An arginine on a beta strand sits in the middle of this site on Rpo5, a subunit of archaeal RNA polymerase. Nearby lie a hydrophobic patch, an aspartate and a lysine-rich N-terminal tail. The binder is a 117-residue nanobody, numbered sequentially along its chain. All structures and binding outcomes here come from computation, and none from experiment.

Target: MPKKSKKKKVEKGKKEKLRSHSEIDITQHYLVPKHEILSEEEKKELLEKYKVKLEDLPKILITDPAISKLNPKPGDIVRIVRMDPVAGESVYYRVVIEE

Starting binder: EVQLVESGGGLVQPGGSLRLSCAASGGTIRTAEIGWFRQAPGKEREFVAAIIAALRLPAYADSVKGRFTISADNSKNTAYLQMNSLKPEDTAVYYCAKEDYNEWTDWGQGTLVTVSS

Co-folded model of the target and the binder:
């Protein structure tokens, strides 16, 4: 059954799942976003700068294909940098969890 | 699961402004990333802006930088998209979405923005 699930909230198109930052609007001009694990110093600086705890950050699973090659550990912070000259530069953060 | 409801769309002349709201229920936005996307007729849905609500850290597509501002009011569990200097090419249905585990999984139903003279 095609979950055209009501996007009655939506035209249901279903539970449309788009990969955050790596699969949105893929064109020939898009570069794959860079995922990198912050050092412990960078992690402390980030949390202090924004005055937040790890649990306040959006999450990414330790098994996510975008970070699996980086050998992440639970509690690591992943910085995601999208360097697309057309779409511009943007920086995002997620905390690694094991769910 | 979070339910998202957009509002604030309408008809506006080029150069005008609109403010879109994305009210969330059934979960908090504070620990989340909230995004705005738009889809014009005959085109694929495209990214517009996103914000990590706890950090108030925004990101924008180049086509809207300097004209649109995303914000979050965690006490009202609502994200906003202030759209200034609107152009005909901004005409689209605008959707808000909540990110879970590096995927945009919860979507609103959309609000239509029409920019025409």
């Amino acid at each position: 059954m095609p979950k055209k699930s009501k996007k009655k909230k939506v035209e249901k198109g279903k539970k449309e799942k788009l990969r955050s930052h790596s699969e949105i609007d893929i064109t020939q001009h898009y570069l794959v976003p860079k995922h990198e694990i912050l050092s412990e110093e960078e992690k402390k600086e980030l949390l202090e700068k924004y005055k937040v705890k790890l649990e306040d950050l959006p999450k990414i699973l330790i098994t996510d294909p975008a970070i699996s090659k980086l050998n992440p550990k639970p509690g690591d912070i992943v910085r995601i940098v999208r360097m697309d000259p057309v779409a511009g530069e943007s920086v995002y953060y997620r905390v690694v969890i094991e769910e | 699961e979070v339910q998202l409801v957009e509002s604030g769309g309408g008809l506006v002349q080029p150069g005008g402004s609109l403010r879109l709201s994305c009210a969330a229920s059934g979960g908090t936005i504070r620990t989340a990333e909230i995004g705005w996307f738009r889809q014009a007729p005959g085109k694929e849905r495209e990214f517009v802006a996103a914000i990590i609500a706890a950090l108030r850290l925004p990101a924008y597509a180049d086509s809207v930088k300097g004209r649109f501002t995303i914000s979050a009011d965690n006490s009202k569990n609502t994200a906003y998209l202030q759209m200034n200097s609107l152009k005909p090419e901004d005409t689209a249905v605008y959707y808000c979405a909540k990110e879970d585990y590096n995927e945009w999984t919860d979507w609103g139903q959309g609000t239509l923005v029409t920019v025409s003279s």

At the start, binder Glu33 and Glu99 both form salt bridges with that arginine, target Arg94. The binder's CDR1 meets target Asp56, CDR2 covers the hydrophobic patch, and CDR3 runs along the tail. Each design is built on and compared with the best one so far, called the template. Edits always refer to binder residues.

## Design 1

Arg30Glu/Glu99Asp ranks far worse, and the binder can no longer be placed with confidence. In the template, Arg30 pairs with target Asp56 and Glu99 with target Arg94. Glu30 would bring like charges together, while Asp99 keeps its charge but has a shorter reach. Either could be responsible.

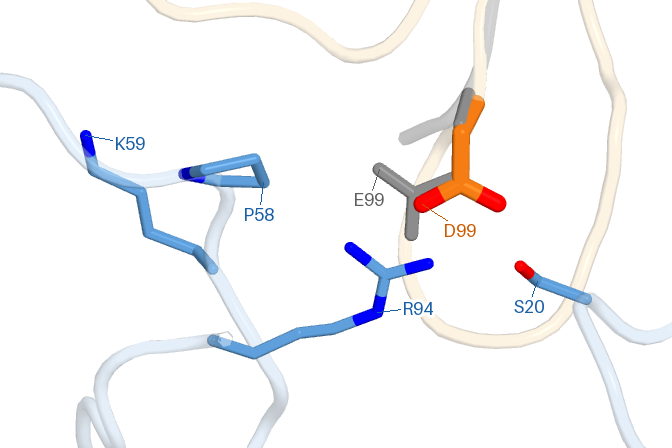
Glu99Asp, laid onto the earlier pose near target Lys59 and Arg94, with the old side chain gray, the new one orange and target residues blue. Here and below, any dashes link polar atoms that lie close in one sampled model; some don't hold up in repeat predictions, and the text doesn't count them.

## Design 2

With Ala32Ser/Leu55Met/Thr105Ala, computed binding goes up. In CDR2, Leu55 touches target Tyr50, Val52 and Leu57; Met55 keeps all three and adds Leu46 and Tyr93. Position 32 still only grazes target Pro58, and position 105 stays against target Lys17. Binder Asn102 also gains a backbone hydrogen bond with target Lys59. The longer, flexible methionine plausibly fills the patch better, though no edit is isolated. All three enter the template.

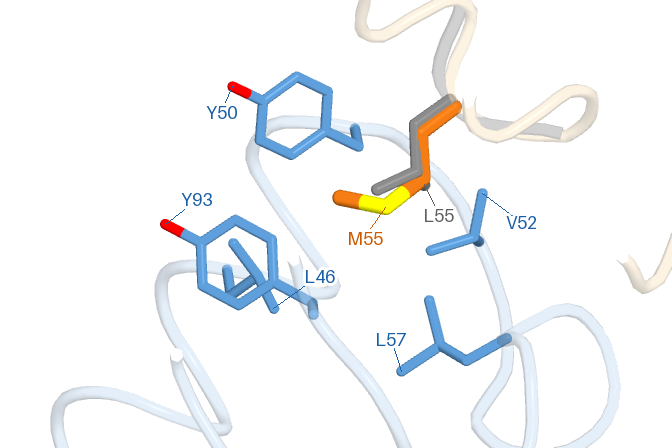
Leu55Met among target Leu46, Tyr50, Val52, Leu57 and Tyr93.

## Design 3

Glu103Tyr is predicted to stabilize the complex and becomes the template. This CDR3 glutamate only skims the target's tail, whereas tyrosine lies against Lys17, Leu18 and Arg19 and hydrogen-bonds to Arg19. A broad ring probably suits the long aliphatic stems of these residues. Elsewhere, binder Glu33 and Phe47 settle against target His21, Glu33 leaves target Tyr92, and binder Asn102 adds a hydrogen bond to target Ser20.

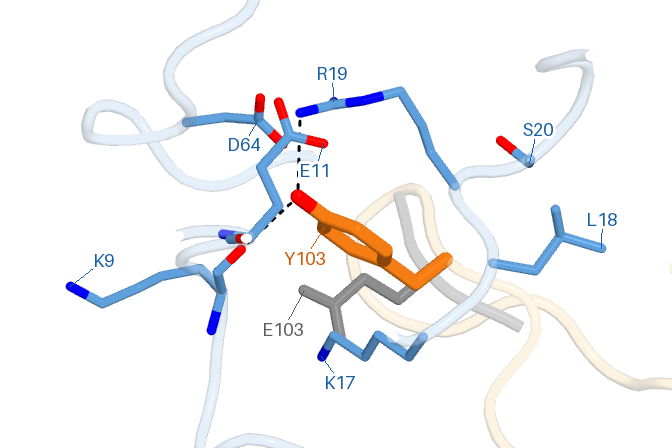
Glu103Tyr beside target Lys17, Leu18 and Arg19.

## Design 4

Predicted binding is much weaker for Tyr103His/Asp106Ala. Histidine gives up the tyrosine's contacts with the tail and merely brushes target Asp64. The pose shifts, and binder Glu33 and Phe47 lose target His21, despite some new contact with target Tyr92 and Arg94. Position 106 has no steady partner before or after, so the smaller ring at 103 is the likelier cause.

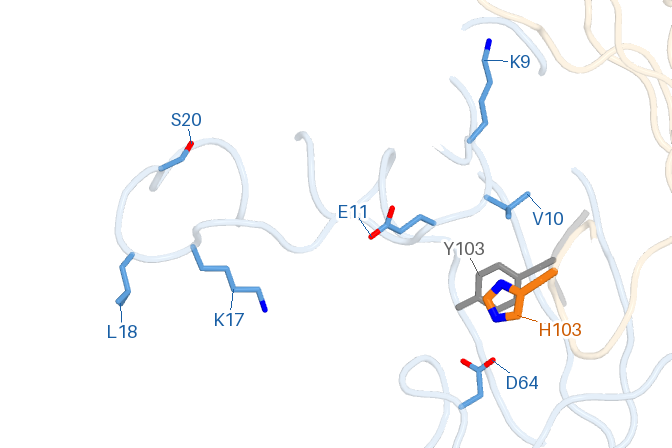
Tyr103His with target Lys17, Leu18 and Asp64.

## Design 5

Ile52Tyr/Tyr101Met sends computed binding sharply down, leaving no reliable pose. In the template, Ile52 fits against target Pro58, Tyr92 and Tyr93, and Tyr101 covers target Lys59, Leu61 and Ile97. A ring may be too bulky at 52, or methionine may replace the flat face at 101 poorly.

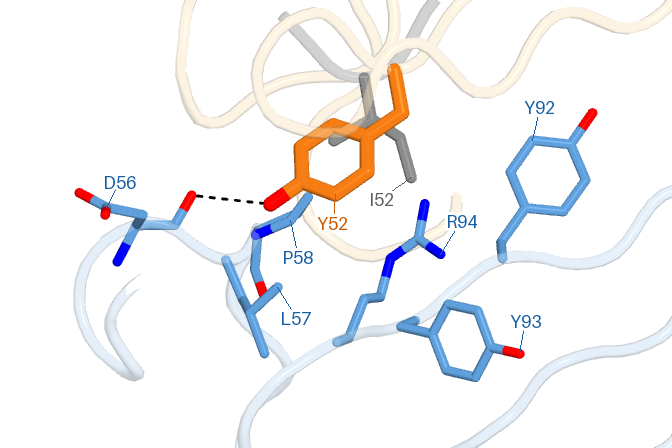
Ile52Tyr near target Pro58, Tyr92 and Tyr93.

## Design 6

Glu33Gln/Tyr103Leu/Asp106Trp ranks far below the template, with no dependable placement. Glu33 hydrogen-bonds to target His21 and pairs with target Arg94, and neutral glutamine cannot keep the salt bridge. Leucine lacks the ring and hydroxyl of Tyr103, and tryptophan adds bulk at a position with no steady contact. Their shares of the loss cannot be separated.

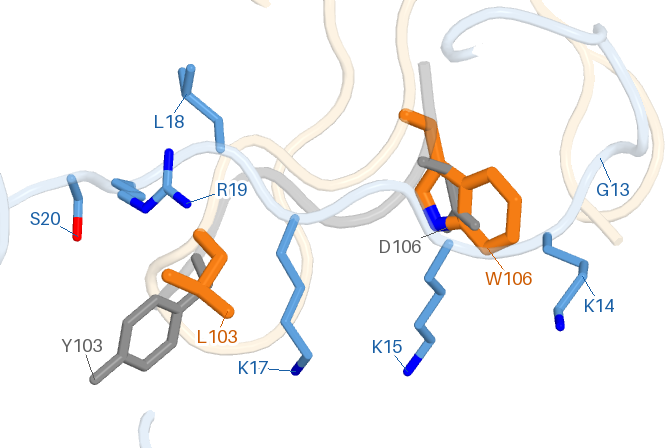
Tyr103Leu/Asp106Trp beside target Lys17, Leu18 and Arg19.

## Design 7

Glu99Leu is predicted to destabilize the complex severely, and no trustworthy pose emerges. Glu99 both rests against target Arg94 and forms a salt bridge with it. Leucine offers similar bulk without the charge, which suggests that this arginine needs an acidic partner here even with binder Glu33 still present.

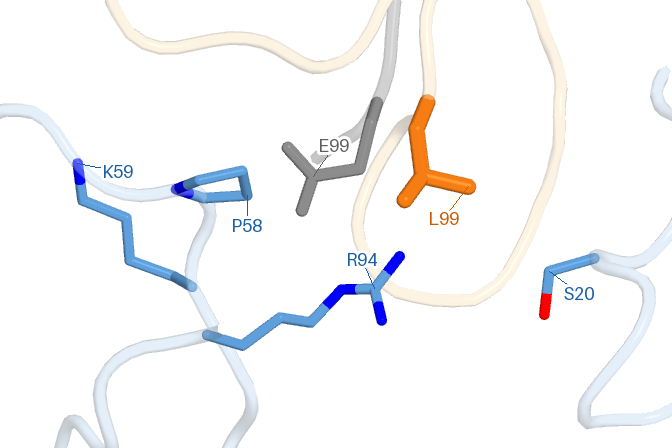
Glu99Leu near target Lys59 and Arg94.

## Design 8

Computed binding falls steeply with Thr31Lys/Tyr103Thr/Asp106Gln. Thr31 sits against target Asp56, but lysine, despite its complementary charge, makes only glancing contact from Glu55 to Lys59. Thr103 loses target Lys17 to Arg19 and just grazes Ser5, while position 106 still has no steady partner. The pose moves and the contacts with target His21 vanish, as in design 4, which also removes Tyr103.

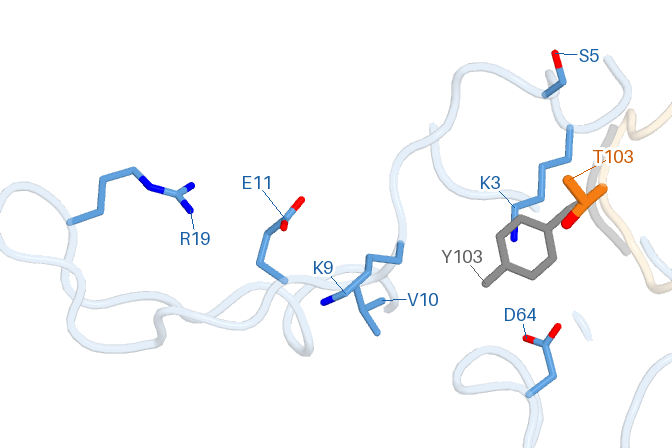
Tyr103Thr with target Ser5 and Arg19.

## Design 9

Arg30Asp makes predicted binding far weaker, and the binder's position becomes uncertain. The edit replaces a salt bridge to target Asp56 with a second carboxylate. The cost could come from the lost pairing, from repulsion, or both. It also suggests that the acid at position 30 could have been enough to undo design 1.

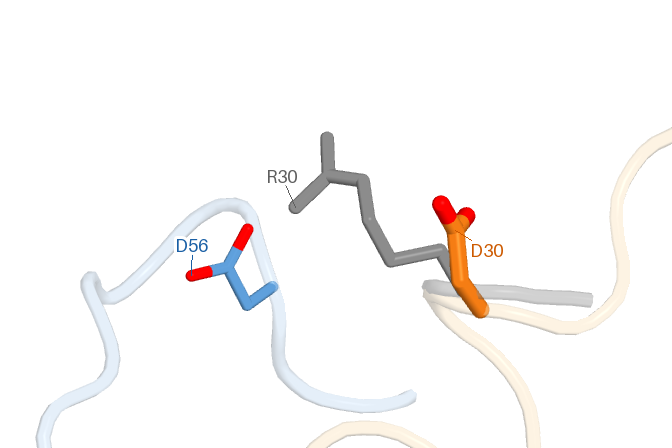
Arg30Asp beside target Asp56.

## Design 10

Met55Leu/Tyr103Arg ranks much worse. Leucine retreats to target Tyr50, Val52 and Leu57, giving up Leu46 and Tyr93, which supports the idea that methionine's reach provides those contacts. Arg103 finds no steady partner, perhaps because the tail is already positively charged. Again the pose shifts, with binder Glu33 and Phe47 leaving target His21 and Glu33 returning to target Tyr92.

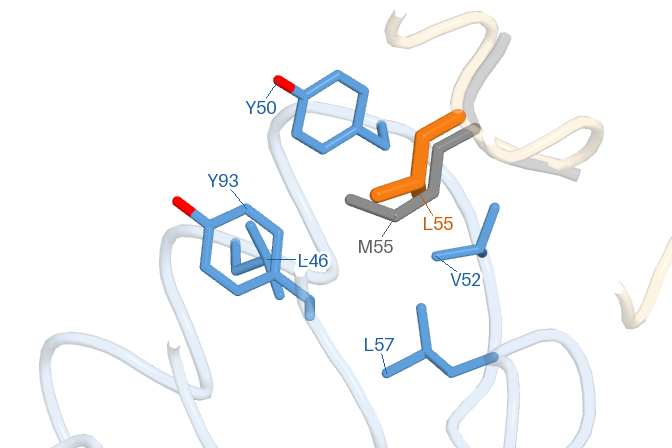
Met55Leu among target Leu46, Tyr50, Val52, Leu57 and Tyr93.

## Design 11

For Thr31Tyr/Tyr101Leu/Asn102Leu, computed binding drops a long way and no pose is convincing. In the template, Asn102 hydrogen-bonds to target Ser20, His35 and Arg94, touches Ile60, and pairs its backbone with Ser20 and Lys59. Leucine has no polar side chain to sustain that network. The design also removes the ring over target Leu61 and Ile97 and adds one beside target Asp56, so the cause is unresolved.

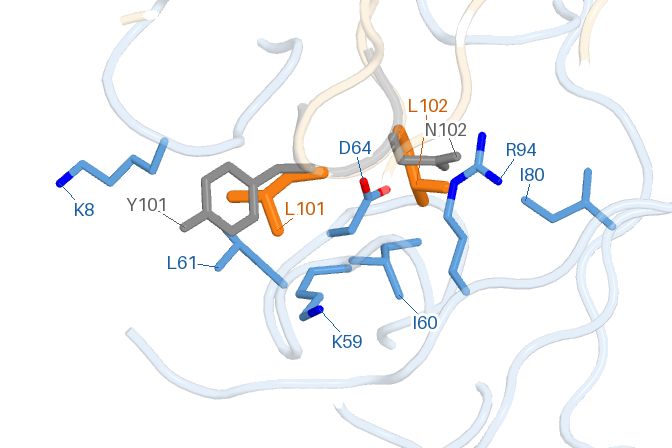
Asn102Leu/Tyr101Leu, laid onto the earlier pose near target Lys59, Ile60, Leu61 and Arg94.

## Design 12

Ile52Val/Asn102His is predicted to destabilize the complex greatly, with no reliable binding mode. Valine offers one carbon less to target Pro58, Tyr92 and Tyr93. Histidine can form hydrogen bonds, but its ring may not match the asparagine's geometry among target Ser20, His35 and Arg94. Both edits look mild, yet together they are not tolerated in the model.

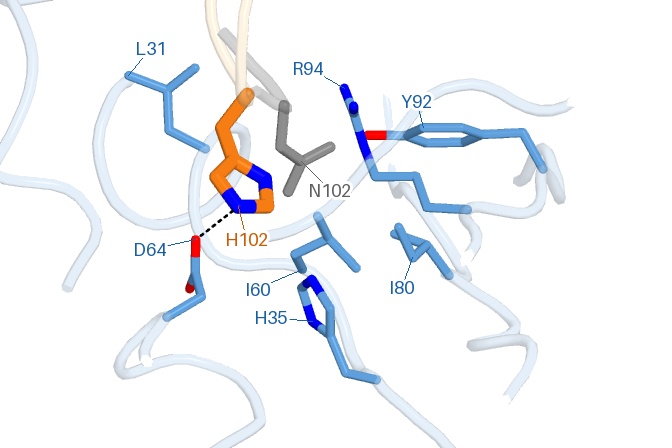
Asn102His near target His35, Ile60 and Arg94.

## Design 13

Thr31Gly/Met55Leu/Asn102Tyr ranks far worse, and again the binder cannot be placed confidently. Glycine removes the side chain touching target Asp56, leucine shortens the reach into the hydrophobic patch, and tyrosine may crowd the asparagine's polar niche. Leu55 is compatible with the starting pose, so suspicion falls on the other two, especially position 102, which also changes in designs 11 and 12.

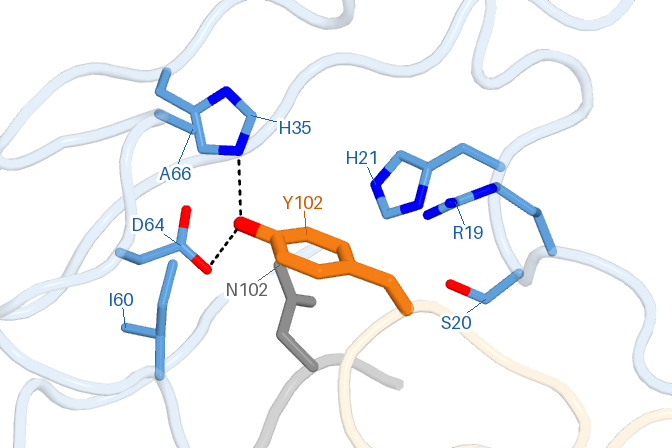
Asn102Tyr near target Ser20, His35 and Ile60.

## Design 14

Predicted binding is stronger with Arg30Tyr/Ala53Val, and both edits join the template. Tyr30 rests against target Asp56 in place of the salt bridge, while position 53 in CDR2 has no steady target contact as either residue. The salt bridge is therefore dispensable in this setting, and repulsion becomes the more plausible reading of design 9. The contacts alone do not explain the gain or assign it to either edit.

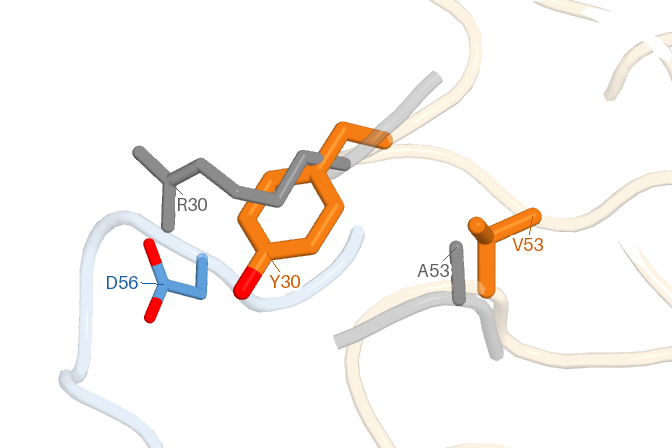
Arg30Tyr/Ala53Val, with target Asp56.

## Design 15

Arg56Gly/Glu99Leu brings computed binding far down and leaves the pose undetermined. Binder Arg56 has no steady target contact, although glycine could loosen CDR2. Leu99 removes a salt bridge to target Arg94, an edit that causes a large loss by itself in design 7.

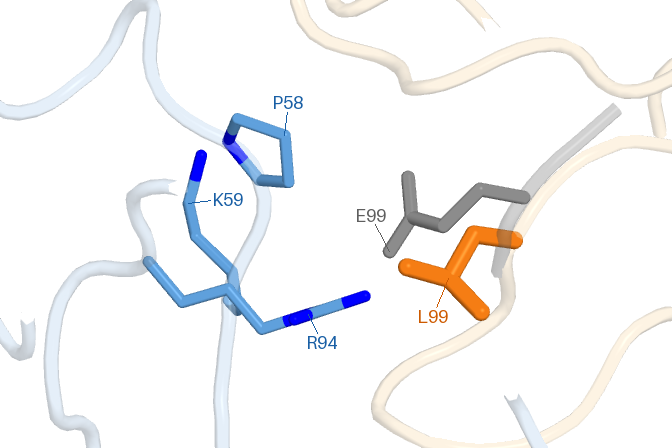
Glu99Leu near target Pro58, Lys59 and Arg94.

## Design 16

Glu99Leu, now alone on the updated template, ranks far worse and gives no credible pose. Losing the acid beside target Arg94 is thus enough to account for design 15, and Tyr30 and Val53 do not compensate for it.

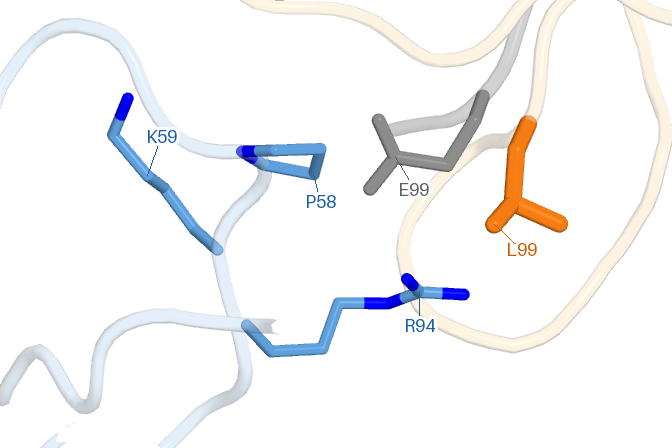
Glu99Leu with target Pro58, Lys59 and Arg94.

## The resulting binder

The best binder overall is design 14, which carries Arg30Tyr/Ala32Ser/Ala53Val/Leu55Met/Glu103Tyr/Thr105Ala. It ranks far better than the start, and its interface is predicted with confidence.

Final binder: EVQLVESGGGLVQPGGSLRLSCAASGGTIYTSEIGWFRQAPGKEREFVAAIIVAMRLPAYADSVKGRFTISADNSKNTAYLQMNSLKPEDTAVYYCAKEDYNYWADWGQGTLVTVSS

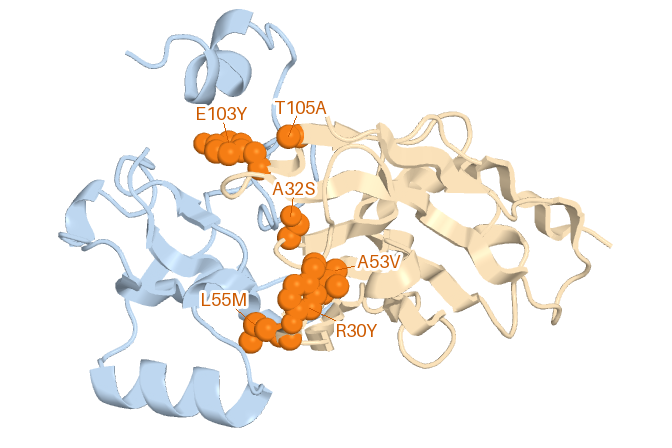
The whole final complex, with the target pale blue, the binder pale orange and side chains that differ from the start as orange spheres.

## What this target wants

The predictions favor acidic partners for target Arg94. The evidence is firmest for binder Glu99, while Glu33 changes only alongside other edits. The same caveat applies to binder Asn102, whose compact amide links target Ser20, His35 and Arg94; every design replacing it ranks far worse.

Around this polar center, the predictions favor close nonpolar contact: a flexible methionine at binder position 55 for the patch from target Leu46 to Tyr93, isoleucine at 52 against target Pro58 and Tyr92, and tyrosine at 101 over target Leu61 and Ile97. The target's tail prefers tyrosine at binder position 103, next to binder Trp104, which pairs its backbone with target Leu18. Beside target Asp56, tyrosine at binder position 30 and threonine at 31 belong to the best-ranked combination.

The changes to avoid, by these predictions, are an acid at binder position 30, loss of the charge at 99, a bulkier or nonpolar side chain at 102, and a smaller or positively charged one at 103.